# Editing an antibody against a PIN domain protein

The target is a PIN domain-containing protein from Micrococcales: MILLDTHVALWLLHDPGRIGPSARRALESAATVYFSPISLVETSVKRMIGRIDVPDDLDRIFVEQGLVALPLTPEHAVGVERFTSLARHDPFDRVLLAQAAVERCQLATADRRLLDLDLDWVIDARS

The starting binder is an antibody Fv with a heavy chain (HC) and a light chain (LC): VH: EVQLQESGTELVKPGASVKISCKASGYTYEDDTMHWVKQRPEQGLEWIGYIELNDGDTKYNEKFKVKATLTADQSSSTAYMQLNSLTSEDSAVYFCKRSSVERILRDYWGQGTTLTVSS VL: DIELTQSPSSLSASLGGKVTITCKASQDISKNLGWYQHKPGKGPRLLIHYSDTLVPGIPSRFRGSGSGRDYSFSISNLEGGDIATYYCLQTLDGFTFGGGTKLEIK

Co-folded model of the target and the binder:
Amino acid sequence: MILLDTHVALWLLHDPGRIGPSARRALESAATVYFSPISLVETSVKRMIGRIDVPDDLDRIFVEQGLVALPLTPEHAVGVERFTSLARHDPFDRVLLAQAAVERCQLATADRRLLDLDLDWVIDARS
Amino acid sequence: EVQLQESGTELVKPGASVKISCKASGYTYEDDTMHWVKQRPEQGLEWIGYIELNDGDTKYNEKFKVKATLTADQSSSTAYMQLNSLTSEDSAVYFCKRSSVERILRDYWGQGTTLTVSS
Amino acid sequence: DIELTQSPSSLSASLGGKVTITCKASQDISKNLGWYQHKPGKGPRLLIHYSDTLVPGIPSRFRGSGSGRDYSFSISNLEGGDIATYYCLQTLDGFTFGGGTKLEIK
Repeated sequence: MILLDTHVALWLLHDPGRIGPSARRALESAATVYFSPISLVETSVKRMIGRIDVPDDLDRIFVEQGLVALPLTPEHAVGVERFTSLARHDPFDRVLLAQAAVERCQLATADRRLLDLDLDWVIDARS
Repeated sequence: EVQLQESGTELVKPGASVKISCKASGYTYEDDTMHWVKQRPEQGLEWIGYIELNDGDTKYNEKFKVKATLTADQSSSTAYMQLNSLTSEDSAVYFCKRSSVERILRDYWGQGTTLTVSS
Repeated sequence: DIELTQSPSSLSASLGGKVTITCKASQDISKNLGWYQHKPGKGPRLLIHYSDTLVPGIPSRFRGSGSGRDYSFSISNLEGGDIATYYCLQTLDGFTFGGGTKLEIK
């Protein structure tokens, strides 16, 4: 099972070719590929301040692409505290990491700061 | 808003090389890509390739992999395309296009650079 | 490589009429297809994203549809400003433009 970070999920709509061949094989073989409602919160907040131009029906589009929503739970929310080295990191990415950790999913990301944690369940979406 | 300014019209001889620039101004995103597109009247639009502006990684249309070299200078917000061993087939309008995963519904295009290769 | 076959290569239609342009992909591209308008002297303009999603600010008389390999684009209530060349673009793997459709209005 693999959870996509926000940018990797958006790549599926804009440039799926940025997903590397190893990551693509992992996504194709996964039983479930998730997106998070926190990614929808991120895009909504950025839209309100004029920093993003993406479709306002991302949830529908993600489902049509075969993604499954991974609901946000209180355990996911407080789970951000597990990664103290990321205290100043973007809170949306911190919640995504926490969701993946709690649910024992892999997280697909291109963010070097998350990849540099050297967690074997955090995979490089460009690989 | 992002604005893209390309270098101006070029007249060059066969066998030469040319380097076309595309400078961005306005708000940009760290993981943006700069694409290059060739336009000839009877051939339509052809995608040449892109460069990732934050790390310089490139992807090419196989047709252009030998012809074109894409580079970027982050300090000047400028992307470049070098075209080598020019022939009359390279005479075209070349557009740069800046794409962002955070601006899927909006493409930013340069004004086009007209390249004429003549003896 | 993903190929796009765009039809027709040219169209002539009357003001107020309707035209339809098709684009067939060599494989399933899962709605990873956009439609562009290109006028001489300007950069292309994105009209439709994800097969059927109208870009904000584009009139609703422009429409897209389709899935899998088969995609369609139509313009209703044609205006003189619609004279252009229209392209489909696949974005699933690399980028491939269709051959284009030149639209003329009488």

The site includes a helical stretch from His7 to His14, nearby Asp15 and Arg18, a loop from Arg51 to Asp57, a helix bearing Arg60 to Gln65, and Arg126. Antibody residues always carry HC or LC, and all others belong to the target. Numbering is sequential along each chain.

Every structure and binding outcome here is predicted by computation, and none has been measured. Each round edits the reference, meaning the best design so far.

## Round 1

The edits are HC Glu102Phe + LC Tyr50Gln. In CDR-H3, HC Glu102 hydrogen-bonds to His7, forms a salt bridge with Lys46, rests against Ile52 and pairs backbones with Asp53. In CDR-L2, LC Tyr50 lies against Ile61 and hydrogen-bonds to Glu64 and Gln65.

Predicted affinity falls sharply, and the reference stays. The variant cannot be placed reliably on the target. Losing polar contacts is a plausible cause, but neither edit can be singled out.

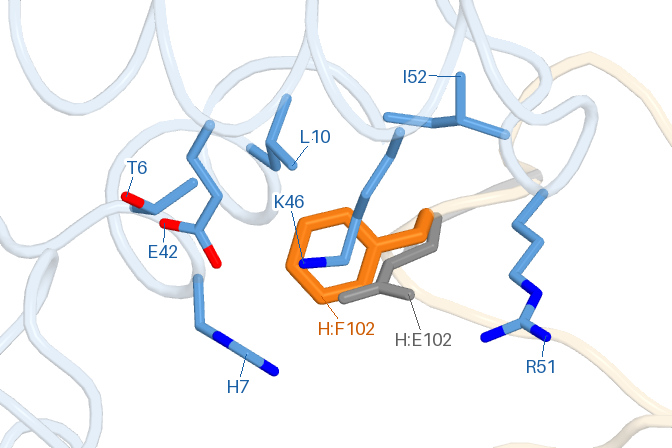
HC Glu102Phe near His7, Lys46 and Ile52, with the old side chain gray, the new one orange and target residues blue. Only one of the repeated predictions is pictured each time, with dashes for its possible hydrogen bonds; the text goes by what most predictions agree on, which may be fewer bonds.

## Round 2

HC Asn54His + HC Ser99Thr changes a CDR-H2 residue that grazes Arg126 and a CDR-H3 residue that grazes His14.

The predicted effect is neutral, so neither edit is kept. HC His54 finds no lasting partner, while HC Thr99 settles against His14. The light chain gains contacts with Asp15 and Pro16, but HC Glu102 nears the like-charged Glu42, so gains and costs may cancel.

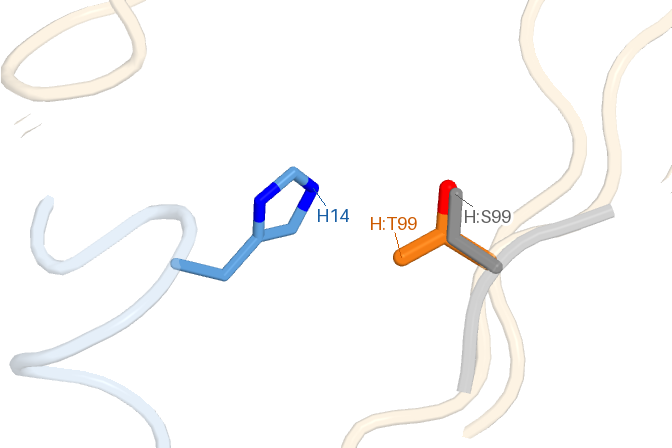
HC Ser99Thr beside His14.

## Round 3

HC Arg103Tyr replaces a CDR-H3 arginine that lies against Asp53 and forms a salt bridge with it.

Predicted affinity falls, and the edit is dropped. The tyrosine only brushes Arg51 and Asp53. HC Ser99 gains a hydrogen bond to His14, but light-chain bonds to Glu64 and Gln65 are lost. A neutral ring probably cannot replace the charge pairing.

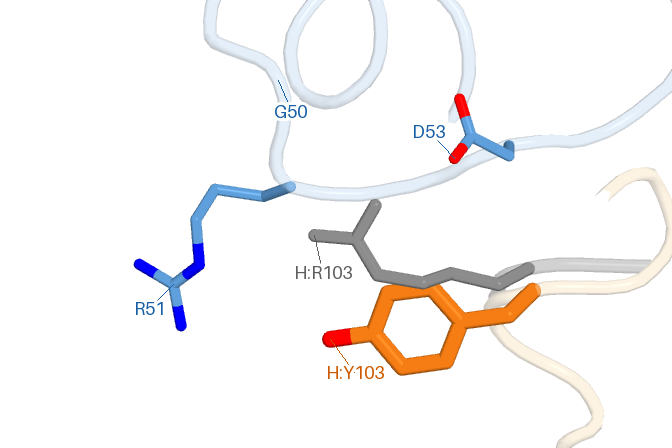
HC Arg103Tyr with Gly50, Arg51 and Asp53.

## Round 4

LC Thr53Tyr alters a CDR-L2 residue that hardly reaches Arg60.

The predicted effect is strongly positive, and this design becomes the reference. The tyrosine lies along Pro55, Asp56 and Asp57, hydrogen-bonding to both the backbone and side chain of Asp56. A long ring tipped with a hydroxyl appears to suit this loop, supplying packing and polar bonds beyond threonine's reach.

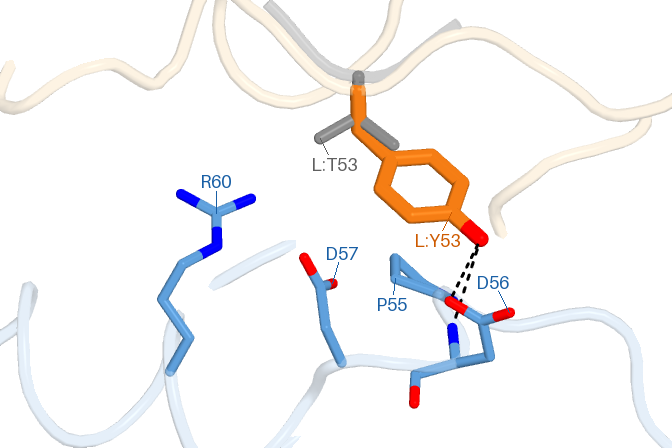
LC Thr53Tyr with Pro55, Asp56, Asp57 and Arg60.

## Round 5

HC Ser100Ala removes the hydroxyl from a CDR-H3 residue in marginal contact with His14.

Predicted affinity holds about level, and the serine stays. Alanine is just as peripheral, which suggests that the hydroxyl contributes little.

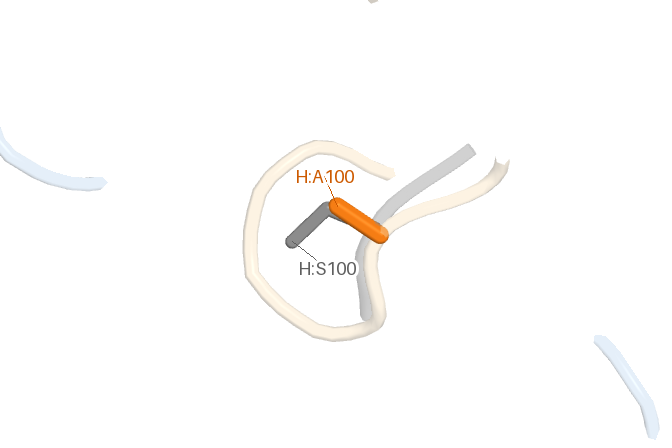
HC Ser100Ala, with no target residue near enough to draw.

## Round 6

LC Tyr50Gln + LC Tyr53Arg replaces two CDR-L2 rings, the first touching Ile61, Glu64 and Gln65, the second Pro55 to Asp57.

A large fall in predicted affinity leaves the reference unchanged. LC Gln50 hydrogen-bonds to Gln65 and the Leu13 backbone, while LC Arg53 touches Ile61 and forms salt bridges with Asp57 and Glu64. These contacts apparently cannot repay the lost ring packing and Asp56 bonds, though each edit's share is unknown.

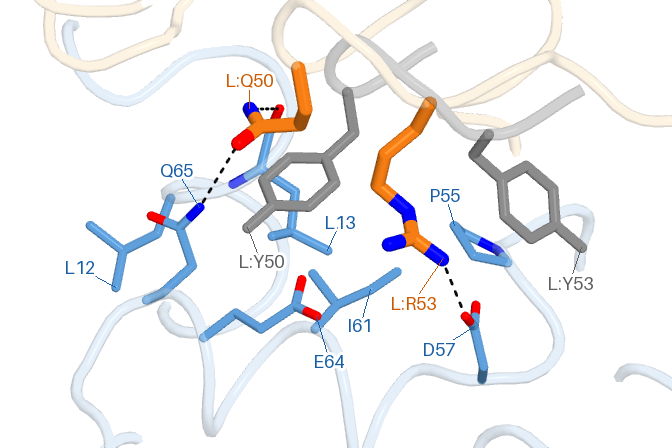
LC Tyr50Gln + LC Tyr53Arg among Leu13, Pro55, Asp57, Ile61, Glu64 and Gln65.

## Round 7

Next comes HC Ser99Gly + HC Arg103Pro. In this reference, the serine skims His14, while the arginine rests on Arg51 and Asp53 and hydrogen-bonds to the Gly50 backbone.

The predicted effect is strongly negative, and both edits are discarded. No dependable bound structure emerges. Glycine loosens a backbone and proline restricts it, so together they may distort CDR-H3.

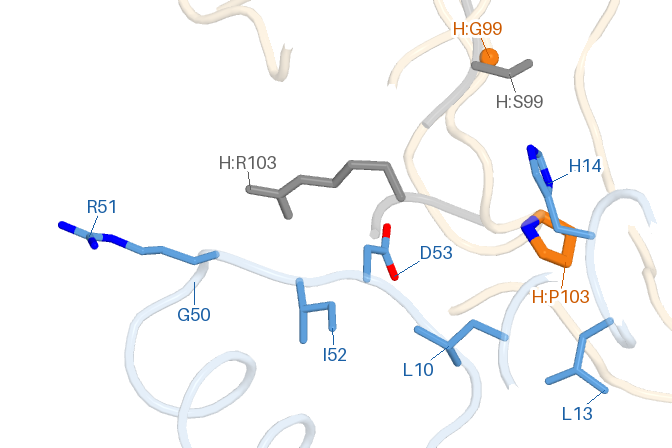
HC Ser99Gly + HC Arg103Pro laid onto the earlier design's pose, near His14, Gly50, Arg51 and Asp53.

## Round 8

HC Arg103Leu changes only the arginine that touches Gly50, Arg51 and Asp53.

Predicted affinity falls, so the reference stands. Leucine makes scant contact with Asp53, and LC Tyr50 loses its bond to Glu64. New contacts elsewhere, including HC Tyr27 and HC Tyr29 with Arg51, seem insufficient to offset the loss of arginine's reach and hydrogen bonding.

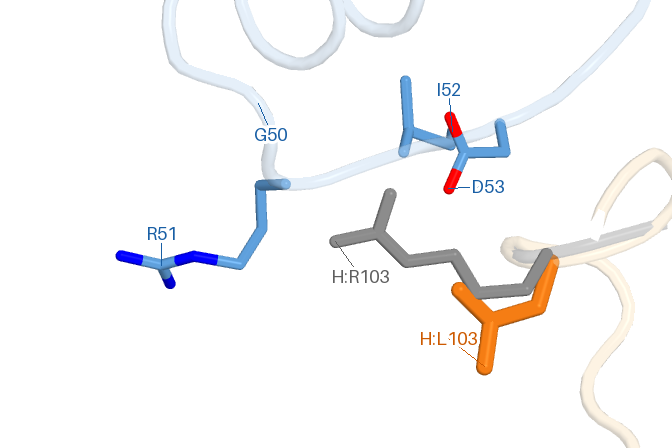
HC Arg103Leu beside the loop from Gly50 to Asp53.

## Round 9

LC Tyr53Thr + LC Phe95Tyr removes the ring lying along Pro55 to Asp57 and adds a hydroxyl to a CDR-L3 ring resting on Asp15.

Predicted affinity falls steeply, and the pair is set aside. LC Tyr95 adds a hydrogen bond to Asp15, but LC Thr53 has no stable contact, and bonds to Arg60 and Gln65 disappear. Given round 4, losing LC Tyr53 is the likeliest main cause.

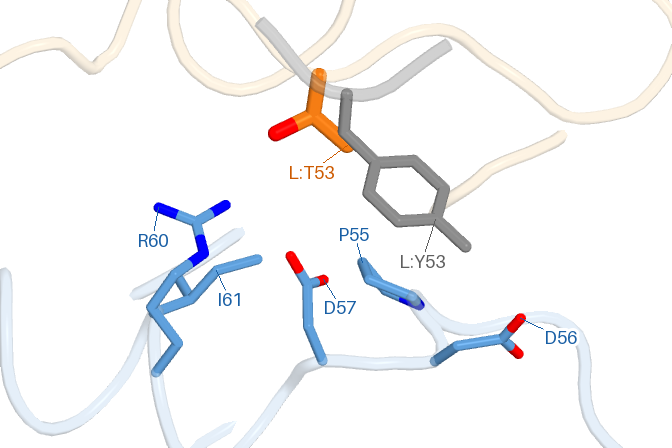
LC Tyr53Thr with Pro55, Asp56, Asp57, Arg60 and Ile61.

## Round 10

HC Thr33Ser trims a methyl group from a CDR-H1 residue that leans on Arg18.

The prediction is essentially unchanged, and threonine is retained. Serine makes no persistent target contact, so this packing against Arg18 seems dispensable.

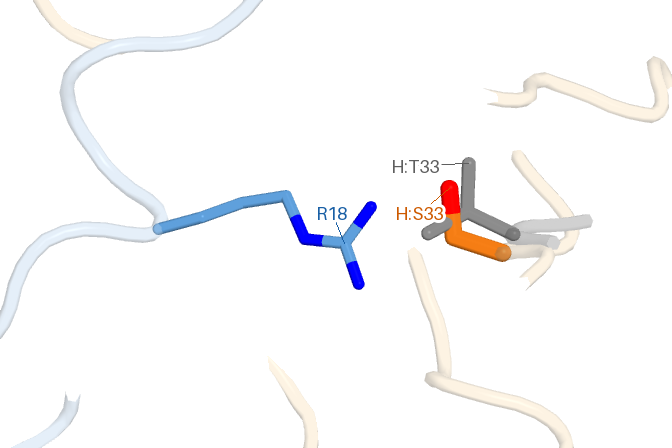
HC Thr33Ser beside Arg18.

## Round 11

The edits are HC Leu105Trp + LC Phe95Tyr. The CDR-H3 leucine pairs backbones with Asp53 and fits against Asp53, Val54 and Pro55, while the phenylalanine touches Asp15.

With a strongly negative predicted effect, neither edit goes forward. HC Trp105 touches the same residues but loses the backbone bond, and light-chain bonds to Glu64 and Gln65 are also lost. LC Tyr95 again hydrogen-bonds to Asp15. The bulky tryptophan may disturb the backbone pairing, although LC Phe95Tyr could share the blame.

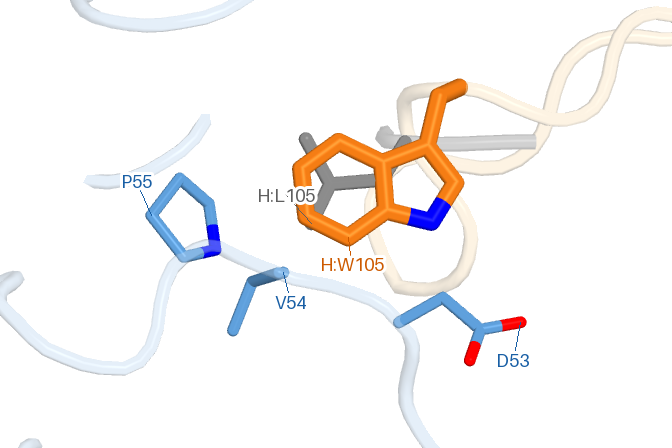
HC Leu105Trp with Asp53, Val54 and Pro55.

## Round 12

HC Thr33Ala removes both the methyl and the hydroxyl from the threonine touching Arg18.

The predicted effect is negative, and the reference remains. Alanine still touches Arg18, so the contacts do not explain the result. Since serine is tolerated, the hydroxyl may help support the antibody's own structure.

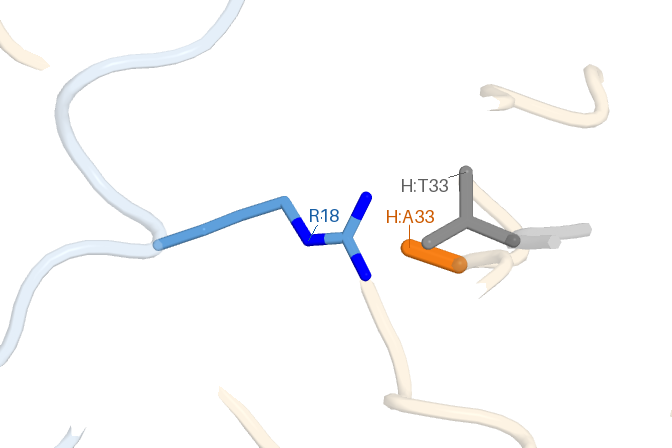
HC Thr33Ala beside Arg18.

## Round 13

HC Arg103Leu + LC Leu92Arg changes the arginine touching Gly50, Arg51 and Asp53, and a CDR-L3 leucine at the fringe of Pro16 and Gly17.

Predicted affinity rises, and both edits enter the reference. HC Leu103 only brushes Asp53, and LC Arg92 only brushes Pro16, Gly17 and Gln65. However, LC Asn32 now touches Pro16 and hydrogen-bonds to the backbones of Leu12 and Leu13. Because HC Arg103Leu alone is unfavorable in round 8, LC Leu92Arg appears to make the difference, perhaps by repositioning neighboring residues.

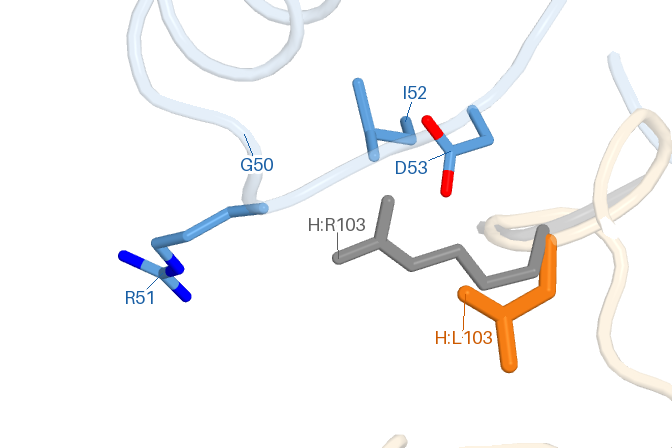
HC Arg103Leu with Gly50, Arg51, Ile52 and Asp53.

## Round 14

The pair here is LC Asn32Leu + LC Thr91Ile. The CDR-L1 asparagine contacts Leu12, Leu13 and Pro16, while the CDR-L3 threonine rests on His14 and pairs backbones with Asp15.

The predicted effect is positive, making this the reference. LC Leu32 sits against Leu13 and LC Ile91 against His14. Both positions lose their hydrogen bonds, as does HC Glu102 with His7, but HC Tyr50 gains one to Asp15, and CDR-H3 adds packing on Leu10 and His14. A better nonpolar fit along the helix may explain the gain, which belongs to the pair.

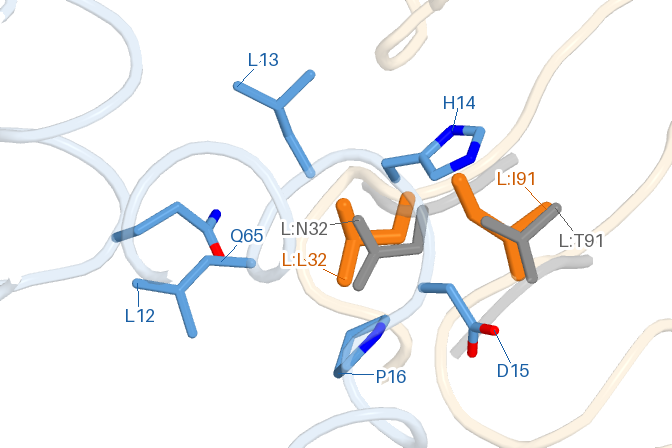
LC Asn32Leu + LC Thr91Ile along Leu12 to Pro16, with Gln65.

## Round 15

HC Val101Arg replaces a CDR-H3 valine nestled among His7, Leu10, Trp11 and His14.

Predicted affinity scarcely moves, and valine stays. Arginine keeps those contacts and adds a hydrogen bond to His7, while HC Glu30 loses contact with His7. Its aliphatic stem probably stands in for valine.

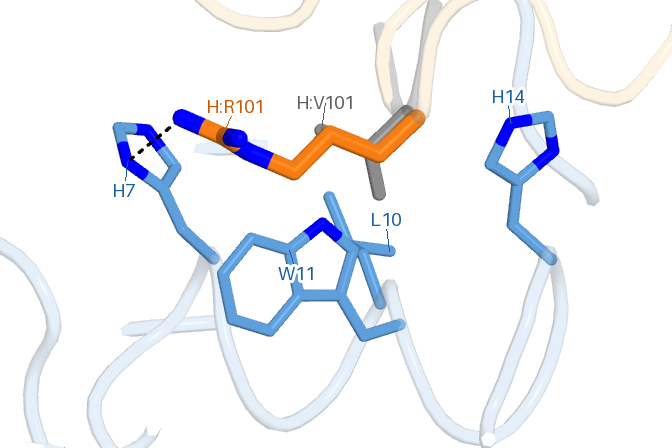
HC Val101Arg among His7, Leu10, Trp11 and His14.

## The resulting design

The best design comes from round 14 and carries HC Arg103Leu + LC Asn32Leu + LC Thr53Tyr + LC Thr91Ile + LC Leu92Arg. Its predicted affinity is far above that of the start, and its interface is modelled with confidence.

Its sequence is: VH: EVQLQESGTELVKPGASVKISCKASGYTYEDDTMHWVKQRPEQGLEWIGYIELNDGDTKYNEKFKVKATLTADQSSSTAYMQLNSLTSEDSAVYFCKRSSVELILRDYWGQGTTLTVSS VL: DIELTQSPSSLSASLGGKVTITCKASQDISKLLGWYQHKPGKGPRLLIHYSDYLVPGIPSRFRGSGSGRDYSFSISNLEGGDIATYYCLQIRDGFTFGGGTKLEIK

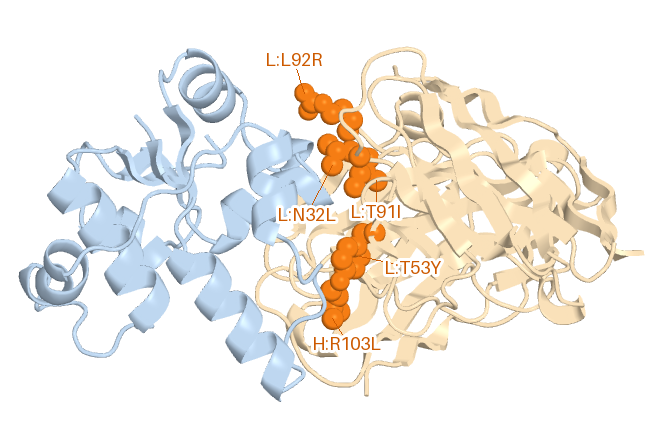
The whole final complex, with the target pale blue, the antibody pale orange and side chains that differ from the start as orange spheres.

## What this target wants from a binder

The predictions favor a CDR-H3 that spans helix and loop. Nonpolar HC Val101 and HC Ile104 cover the surface around Leu10 and His14. HC Glu102, HC Ile104 and HC Leu105 bond to the Asp53 backbone, and HC Arg106 pairs with its charge. Acidic residues in CDR-H1 and CDR-H2 meet Arg18 and Arg126.

On the light chain, the clearest predicted preference is for tyrosine at LC 53, against Pro55 to Asp57, with LC Tyr50 retained against Ile61, Glu64 and Gln65. Nonpolar LC Leu32 and LC Ile91 are favored together, and LC Arg92 is favored alongside HC Leu103.

The predictions argue against giving up the CDR-L2 tyrosines, losing the hydroxyl at HC 33, or changing HC Arg103 alone to tyrosine or leucine. Bulky rings at HC 102 or HC 105, and glycine with proline in CDR-H3, also look risky, though that evidence comes only from paired edits.